Client: The target is a nuclear transport factor 2 family protein from Methylophaga, and the binder is a nanobody. Every structure and outcome we discuss is computed by a prediction model, and no experiment has tested any of them. Numbering simply runs along each chain, not by an antibody scheme.

Target sequence: MINDIAQFVESWLTAWNQHDLPEIMSHYSDKLEIYSPMLIKLGITATGKLQGKPVIAEYWQQALIKFPDLHFKLSQVTVGVDCLAISYQSVLNLPATEIMFWDTTGQIYKVIACYGVDRENTL

Starting binder, our first parent sequence: QVQLQESGGGLVQAGGSLRLSCAASGSISSLLIMDWDRQAPGKQRELVATIYRNGRTFYADSVKGRFTISRDNAKNTVYLQMNSLKPEDTAVYYCNALVDLGGFYLKAYWGQGTQVTVSS

Folding the sequences together gives this model.
């Protein structure tokens, strides 16, 4: 159970913005799976799905290396049933929303990442 | 409604100091994350400094050691102390804050910006 949404969000954001991969991964279950269109775009998977904490940690490590100035800036957070949606400005000024589902221990086991289309790409 | 108001900008000679303030008002349960960004003419907006509710801070490399971000939670205010100012620090400085509006809703707000001009 995540009982303090503001605490979770600050801890999660701090870990990412410090580029602290062990601390980032501490928020996640060993059963973690992620869904992201970026996995397709980068040619990492054809399905846009990645499963397993060690494989996902490697993917995120490469993102931190590629973007040494990575700094997420949160836009809003809303809460669902055993989940939350975090909206933020990601790398390359891409608006992102991640829907995160947690288990009974409070660890995130599933992430659905959604990205906005910037105005120049839609015009 | 939540509003952020920056103050403390102005003209200063190189080597000088300025202190920016950003006060939040409105229906606020708490302030979580507060940033200062800046934008020079013709350039992209860039992060200057971040302060978290627990007091942890981050600084852009270009300002590290010269700028200090701090917060006064009782006043819902964040500050940016800018020392040893250089002409390349000339920009509009924007504050923004992630605000807890009542437990299950966190939202970011932006100020209008304050001009800082550093002359040689």
């Amino acid at each position: 159970m995540i009982n303090d949404i503001a605490q979770f969000v600050e801890s999660w954001l701090t870990a990412w913005n410090q580029h602290d991969l062990p601390e980032i991964m501490s928020h996640y279950s060993d059963k973690l799976e992620i869904y992201s269109p970026m996995l397709i775009k980068l040619g990492i998977t054809a399905t846009g799905k990645l499963q397993g904490k060690p494989v996902i940690a490697e993917y995120w490590q490469q993102a931190l290396i590629k973007f040494p100035d990575l700094h997420f800036k949160l836009s809003q957070v809303t809460v669902g049933v055993d989940c939350l949606a975090i909206s933020y400005q990601s790398v390359l000024n891409l608006p992102a929303t991640e829907i995160m589902f947690w288990d009974t221990t409070g660890q995130i086991y599933k992430v659905i990442a959604c990205y906005g289309v910037d105005r120049e790409n839609t015009l | 409604q939540v509003q952020l108001q920056e103050s403390g900008g102005g003209l200063v000679q190189a080597g000088g100091s300025l202190r920016l303030s950003c006060a939040a008002s409105g229906s606020i349960s708490s302030l979580l994350i507060m940033d200062w960004d800046r934008q020079a003419p013709g350039k992209q907006r860039e992060l200057v400094a971040t302060i978290y509710r627990n007091g942890r801070t981050f600084y852009a490399d270009s300002v590290k050691g010269r700028f200090t971000i701090s917060r006064d939670n009782a006043k819902n205010t964040v500050y940016l102390q800018m020392n040893s100012l250089k002409p390349e620090d000339t920009a509009v400085y924007y504050c923004n804050a992630l605000v807890d509006l009542g437990g299950f809703y966190l939202k970011a707000y932006w100020g209008q910006g304050t001009q800082v001009t550093v002359s040689s």

Is the Y105N variant worth synthesizing if my goal is tighter predicted binding?

Consultant: Probably not; it is predicted to bind worse, so the parent sequence stays. Tyr105 is in CDR3, where it hydrogen-bonds to the target's Gln76 and lies against Gln76 and Thr78. With Asn105 the model finds no placement it trusts, so the new contacts can't be read. A likely reason is size: Asn is polar but lacks the broad aromatic ring that covers this strand.

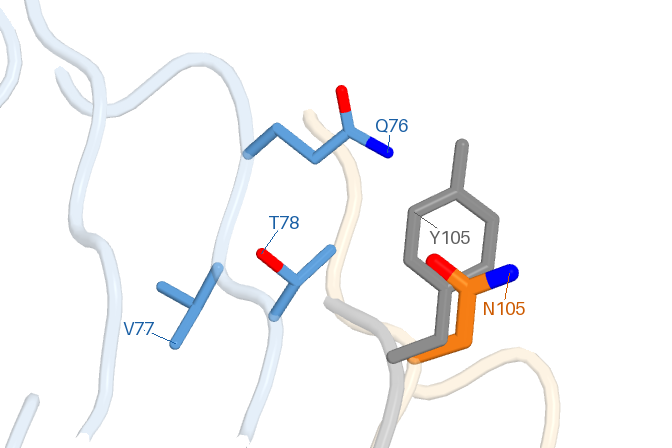
Y105N close-up, with the old side chain in gray, the new one in orange and the target's Gln76, Val77 and Thr78 in blue. Throughout, dashed lines are the polar contacts of just the one model drawn; the text follows the consensus of the predictions, so the two can differ.

Client: Give me a call on D35N: keep, cut, or indifferent?

Consultant: Cut; predicted binding worsens by a large margin. Asp35, in CDR1, forms a salt bridge with the target's Lys73. Asn is nearly the same size but uncharged, so the loss of that charge pairing probably matters most. The variant's own pose is too uncertain to show what replaces it. The parent sequence is unchanged.

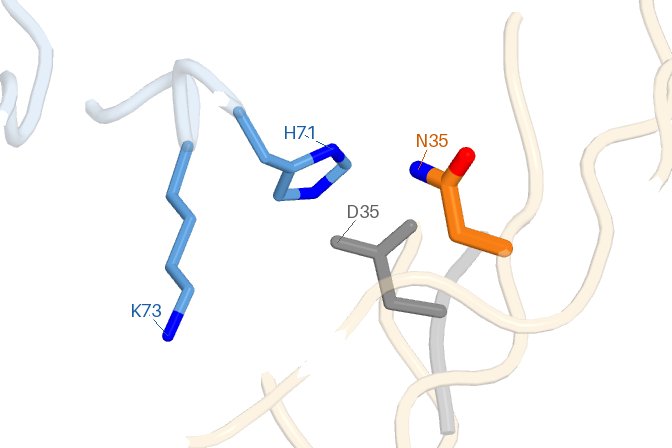
D35N close-up, with the target's His71 and Lys73.

Client: I am working through a panel of designs and would really appreciate your view: does D100K make the binder stick better to the target?

Consultant: No, it is predicted to make binding much worse, and the parent sequence stands. The contacts don't explain why. Asp100, in CDR3, only grazes the target's Ala6, and the Lys100 variant has no dependable pose. The substitution does swap a negative charge for a positive one on a longer side chain, which may disturb the loop, but that is a guess.

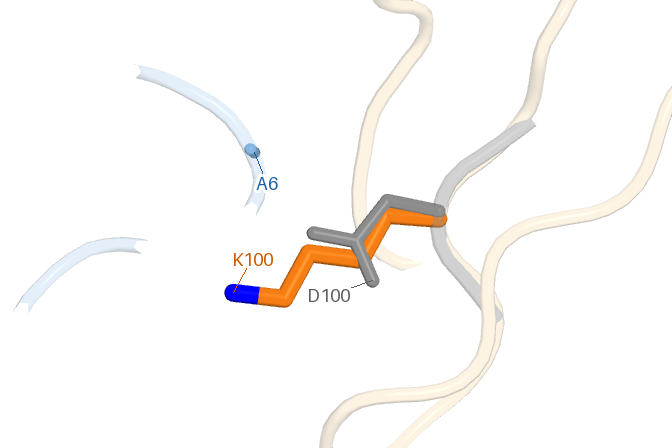
D100K close-up, with the target's Ala6.

Client: Describe the change in predicted affinity resulting from L32F.

Consultant: Predicted affinity rises, so L32F is carried forward into the parent sequence. Leu32, in CDR1, touches only Ala6 on a target helix. Phe32 covers Ala6 and also reaches Val9, plausibly because its larger aromatic side chain buries more of this greasy patch. Elsewhere, the binder's Asn54 gains hydrogen bonds to the target's Glu10, while Ile33 loses its contact with Leu13 and Leu106 its contact with Val9.

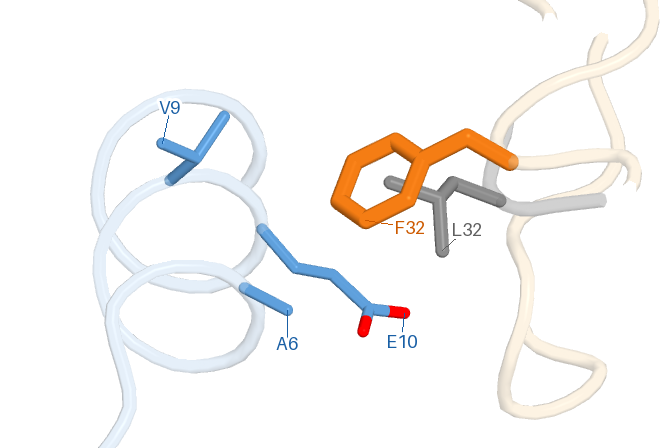
L32F close-up, with the target's Ala6, Val9 and Glu10.

Client: If we make Y52F, do we lose affinity?

Consultant: No, the prediction is that we gain it, and Y52F joins the parent sequence. In CDR2, Tyr52 rests on the target's Glu10 and Leu13 and hydrogen-bonds to Asn17. Phe52 keeps the packing and gives up the hydrogen bond. The ring therefore seems to matter more here than the hydroxyl. The surroundings shift too: the binder's Asn96 gains a hydrogen bond to Lys73 and Phe58 packs on Thr14, while Asn54 loses some of its contact with Glu10. The contacts don't settle which change drives the gain.

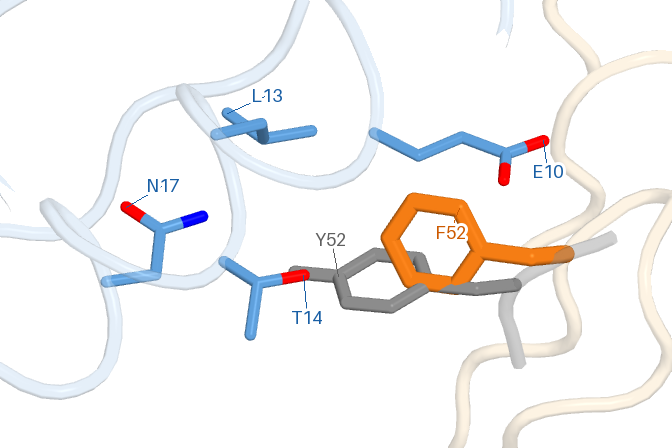
Y52F close-up, with the target's Glu10, Leu13, Thr14 and Asn17.

Client: Is the F32I variant worth synthesizing if my goal is tighter predicted binding?

Consultant: No, it is expected to bind far worse, and Phe32 stays in the parent sequence. Phe32 now lies across the target's Ala6, Val9 and Glu10; Ile32 reaches only Ala6. Ile is greasy too, but smaller and not aromatic, so it probably leaves part of the helix uncovered. The binder's Asn54 also loses its side-chain hydrogen bond to Glu10, and Phe58 lets go of Thr14 and Gln18.

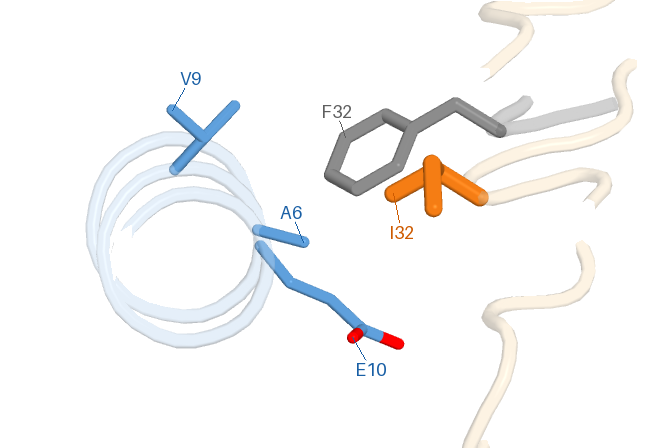
F32I close-up, with the target's Ala6, Val9 and Glu10.

Client: Give me a call on R56F: keep, cut, or indifferent?

Consultant: Cut; predicted binding worsens sharply, and the parent sequence is kept. Arg56, in CDR2, makes only light contact with the target's Thr14 and Gln18 at this stage, so its contacts don't account for so large a drop. Phe56 gets no reliable pose. One possibility is that a bulky, uncharged ring sits poorly beside these polar residues.

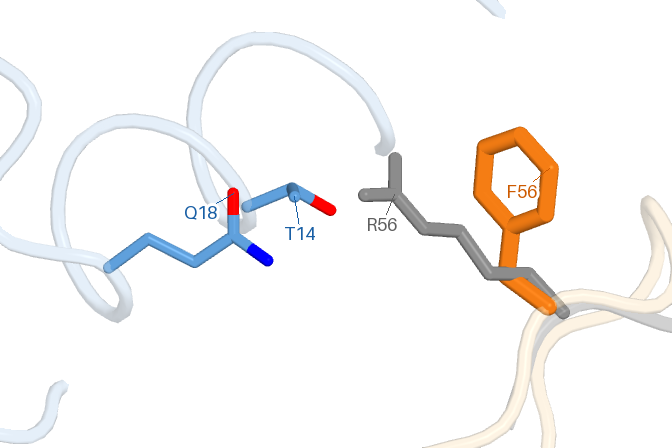
R56F close-up, with the variant laid onto the earlier design's pose beside the target's Thr14 and Gln18.

Client: I am still working through the panel and would value your view: does A108V make the binder stick better to the target?

Consultant: No, it is predicted to make binding much worse, so the parent sequence keeps Ala108. This CDR3 residue pairs backbone to backbone with the target's Ser75 and packs closely on it. Val is bulkier, and the extra size may crowd that pairing. The variant's pose is too uncertain to confirm this.

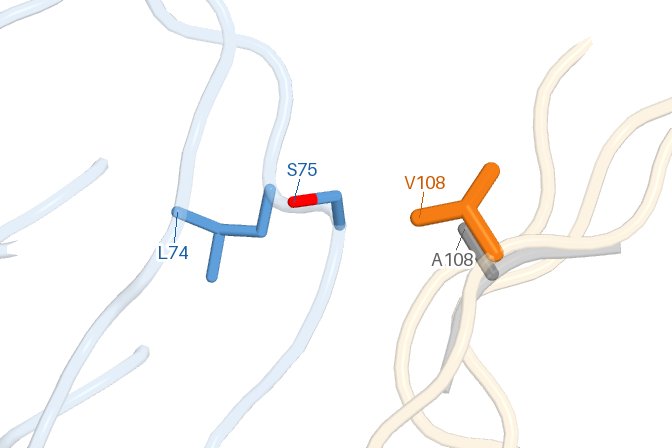
A108V close-up, with the variant laid onto the earlier design's pose beside the target's Leu74 and Ser75.

Client: Describe the change in predicted affinity resulting from L106R.

Consultant: Predicted affinity falls steeply, and the parent sequence is unchanged. Leu106, in CDR3, shares a backbone-to-backbone hydrogen bond with the target's Val77 and packs its side chain there. Arg106 has no trustworthy pose. The likely problem is polarity: a long, charged side chain replaces a greasy one next to a greasy valine.

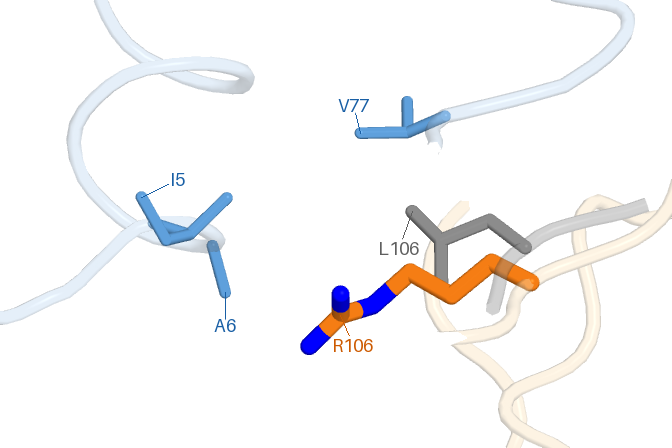
L106R close-up, with the target's Ile5, Ala6 and Val77.

Client: If we make N54G, do we lose affinity?

Consultant: No, we are predicted to gain it, and N54G enters the parent sequence. Asn54, in CDR2, hydrogen-bonds to the target's Glu10, while Gly54 has no lasting contact of its own. In the new model, the binder's Arg56 forms a salt bridge with Glu10 instead, and Phe32 no longer touches that residue. Trading a neutral partner for a positively charged one suits the acidic Glu10, which may explain the gain.

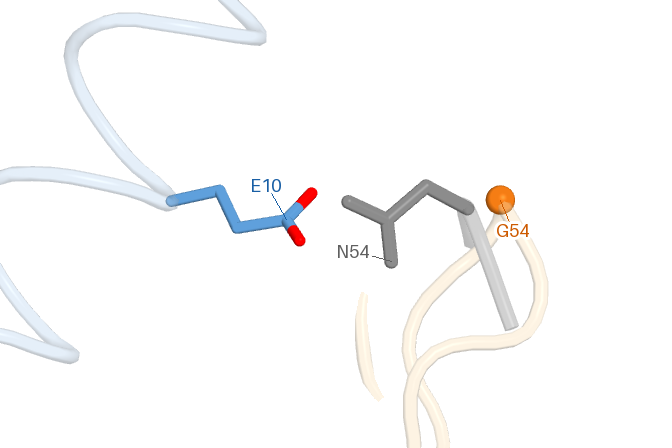
N54G close-up, with the target's Glu10.

Client: Is the D35I variant worth synthesizing if my goal is tighter predicted binding?

Consultant: No, it is predicted to bind far worse, and the parent sequence keeps Asp35. That residue still holds its salt bridge with the target's Lys73. Ile35 is greasy and uncharged, so it can't pair with the lysine's positive charge, which is the probable cause. The model gives no firm pose for the variant.

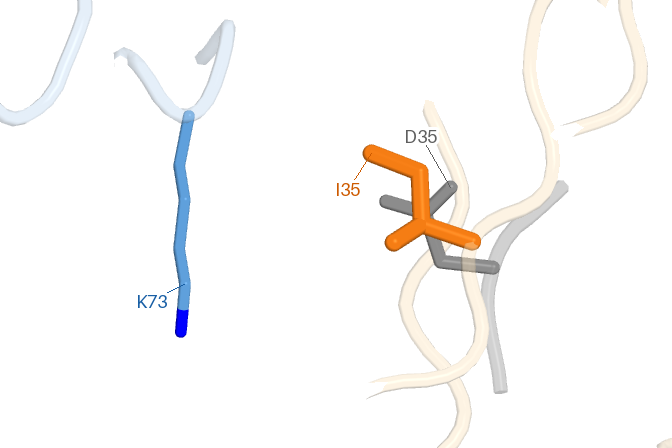
D35I close-up, with the target's Lys73.

Client: Give me a call on D35T: keep, cut, or indifferent?

Consultant: Cut; binding is again predicted to be far worse, and the parent sequence holds. This variant is informative because Thr35 does form a hydrogen bond to the target's Lys73. What disappears is the salt bridge. The inference is that polarity alone isn't enough here and that the negative charge counts.

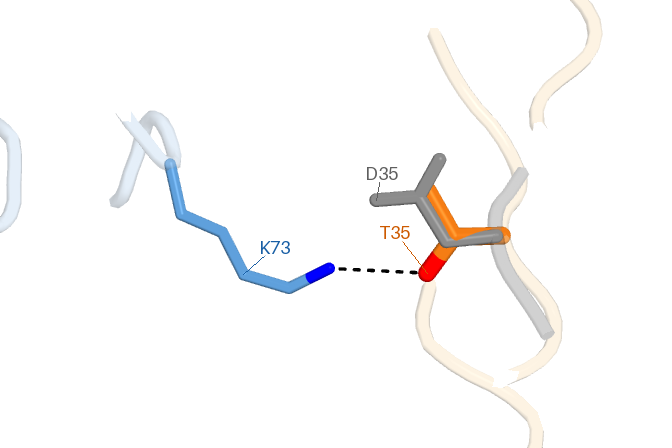
D35T close-up, with the target's Lys73.

Client: Next on the panel: does K107R make the binder stick better to the target?

Consultant: No, predicted binding stays roughly where it was, so the substitution isn't carried forward. Lys107, in CDR3, lightly touches the target's Ser75 and Gln76, and Arg107 packs more firmly on Gln76. Both side chains are long and positively charged, which fits the flat result.

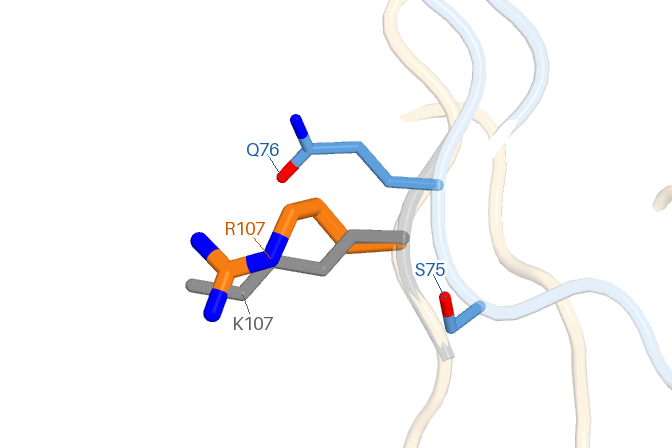
K107R close-up, with the target's Ser75 and Gln76.

Client: Describe the change in predicted affinity resulting from R56S.

Consultant: Predicted affinity falls, though less drastically than with many of the failed substitutions so far. The parent sequence keeps Arg56, which now forms the salt bridge with the target's Glu10. Ser56 is short and uncharged and only brushes Glu10, so the lost charge pairing is the probable cause.

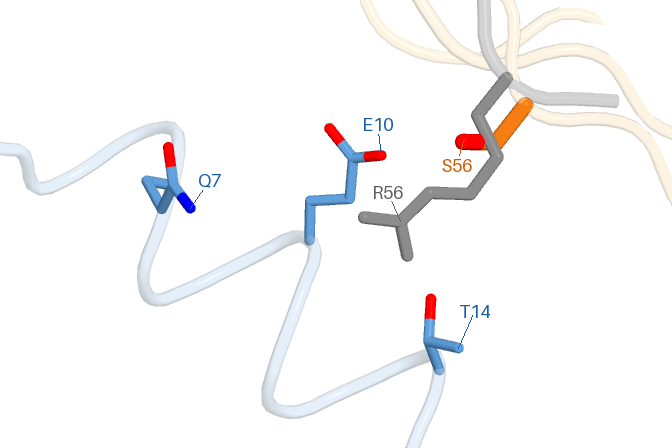
R56S close-up, with the target's Gln7, Glu10 and Thr14.

Client: If we make R56F in this newer parent sequence, do we lose affinity?

Consultant: Yes, predicted affinity falls a long way, as it did in the earlier parent, and Arg56 remains. This time there is a clear interaction to lose, the salt bridge with the target's Glu10, which Phe can't form. The variant again lacks a reliable pose, so whether the ring also gets in the way is unknown.

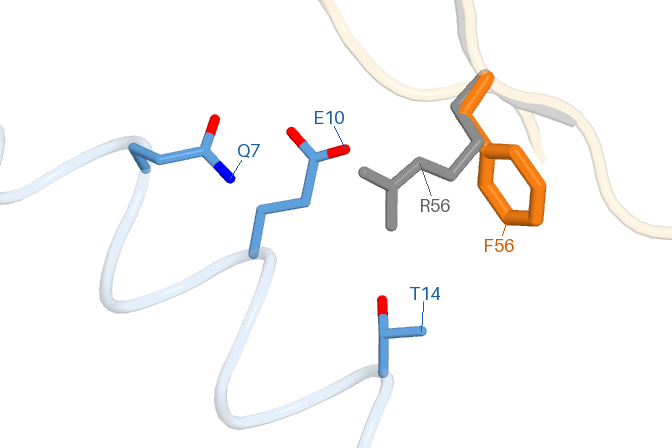
R56F close-up, with the variant laid onto the earlier design's pose beside the target's Gln7, Glu10 and Thr14.

Client: Is the F32L variant worth synthesizing if my goal is tighter predicted binding?

Consultant: No, it is predicted to bind far worse, so the parent sequence stays as it is. Phe32 packs on the target's Ala6 and Val9, while Leu32 reaches only Ala6, probably because it is smaller. Other contacts go as well: the binder's Arg56 loses its salt bridge with Glu10, Leu98 its packing on Ser75, and Phe104 its packing on Ala6. Leu47 gains contact with His71, which evidently doesn't compensate.

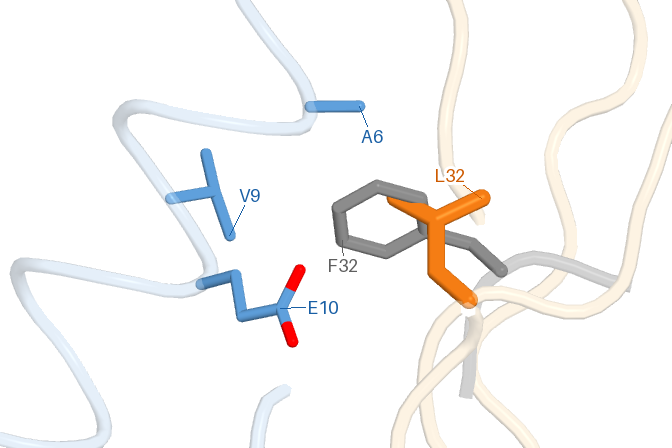
F32L close-up, with the target's Ala6, Val9 and Glu10.

Client: Which design finishes best?

Consultant: The current parent sequence, which is the starting binder with L32F + Y52F + N54G. It is predicted to be far better than the start, with moderate confidence in its modelled interface.

Final binder: QVQLQESGGGLVQAGGSLRLSCAASGSISSLFIMDWDRQAPGKQRELVATIFRGGRTFYADSVKGRFTISRDNAKNTVYLQMNSLKPEDTAVYYCNALVDLGGFYLKAYWGQGTQVTVSS

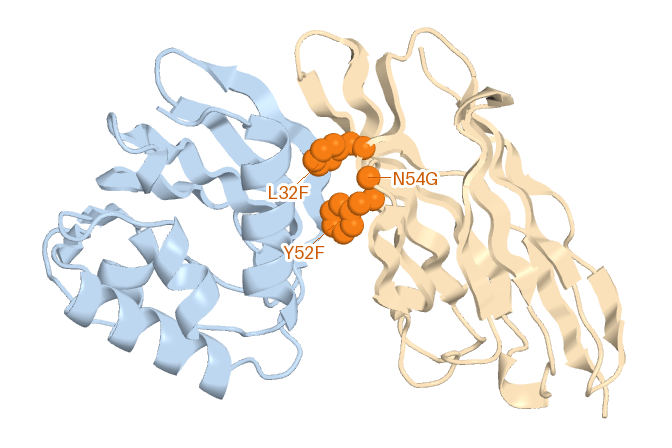
The whole final complex, with the target in pale blue, the binder in pale orange and the side chains that differ from the start as orange spheres.

Client: So what does this target want from a binder?

Consultant: The predictions favor matching two surfaces, a helix and a strand.

On the helix, position 32 wants Phe to cover Ala6 and Val9; Leu and Ile both fall short. Position 52 favors Phe over Tyr, though that rests on one comparison in which other contacts moved too. Near Glu10, position 56 wants Arg: Ser is worse and Phe far worse. Gly at 54 goes along with the Arg56 salt bridge, but again from a single comparison.

On the strand, position 35 needs the negative charge of Asp opposite Lys73, since Asn, Ile and Thr all fail badly. Tyr105 suits Gln76 and Thr78 better than Asn does. Leu106 should stay greasy beside Val77, and Ala108 should stay small beside Ser75, each judged from one substitution. Position 107 accepts Lys or Arg equally.

Avoid removing charge at 35 or 56, shrinking the ring at 32, adding charge at 106 or adding bulk at 108. Leave Asp100 alone as well, although its contacts don't say why. Phe104 touches Ile5, Ala6, Val9, Val77 and Val79 in the final model, so it looks important, but no substitution has tested it.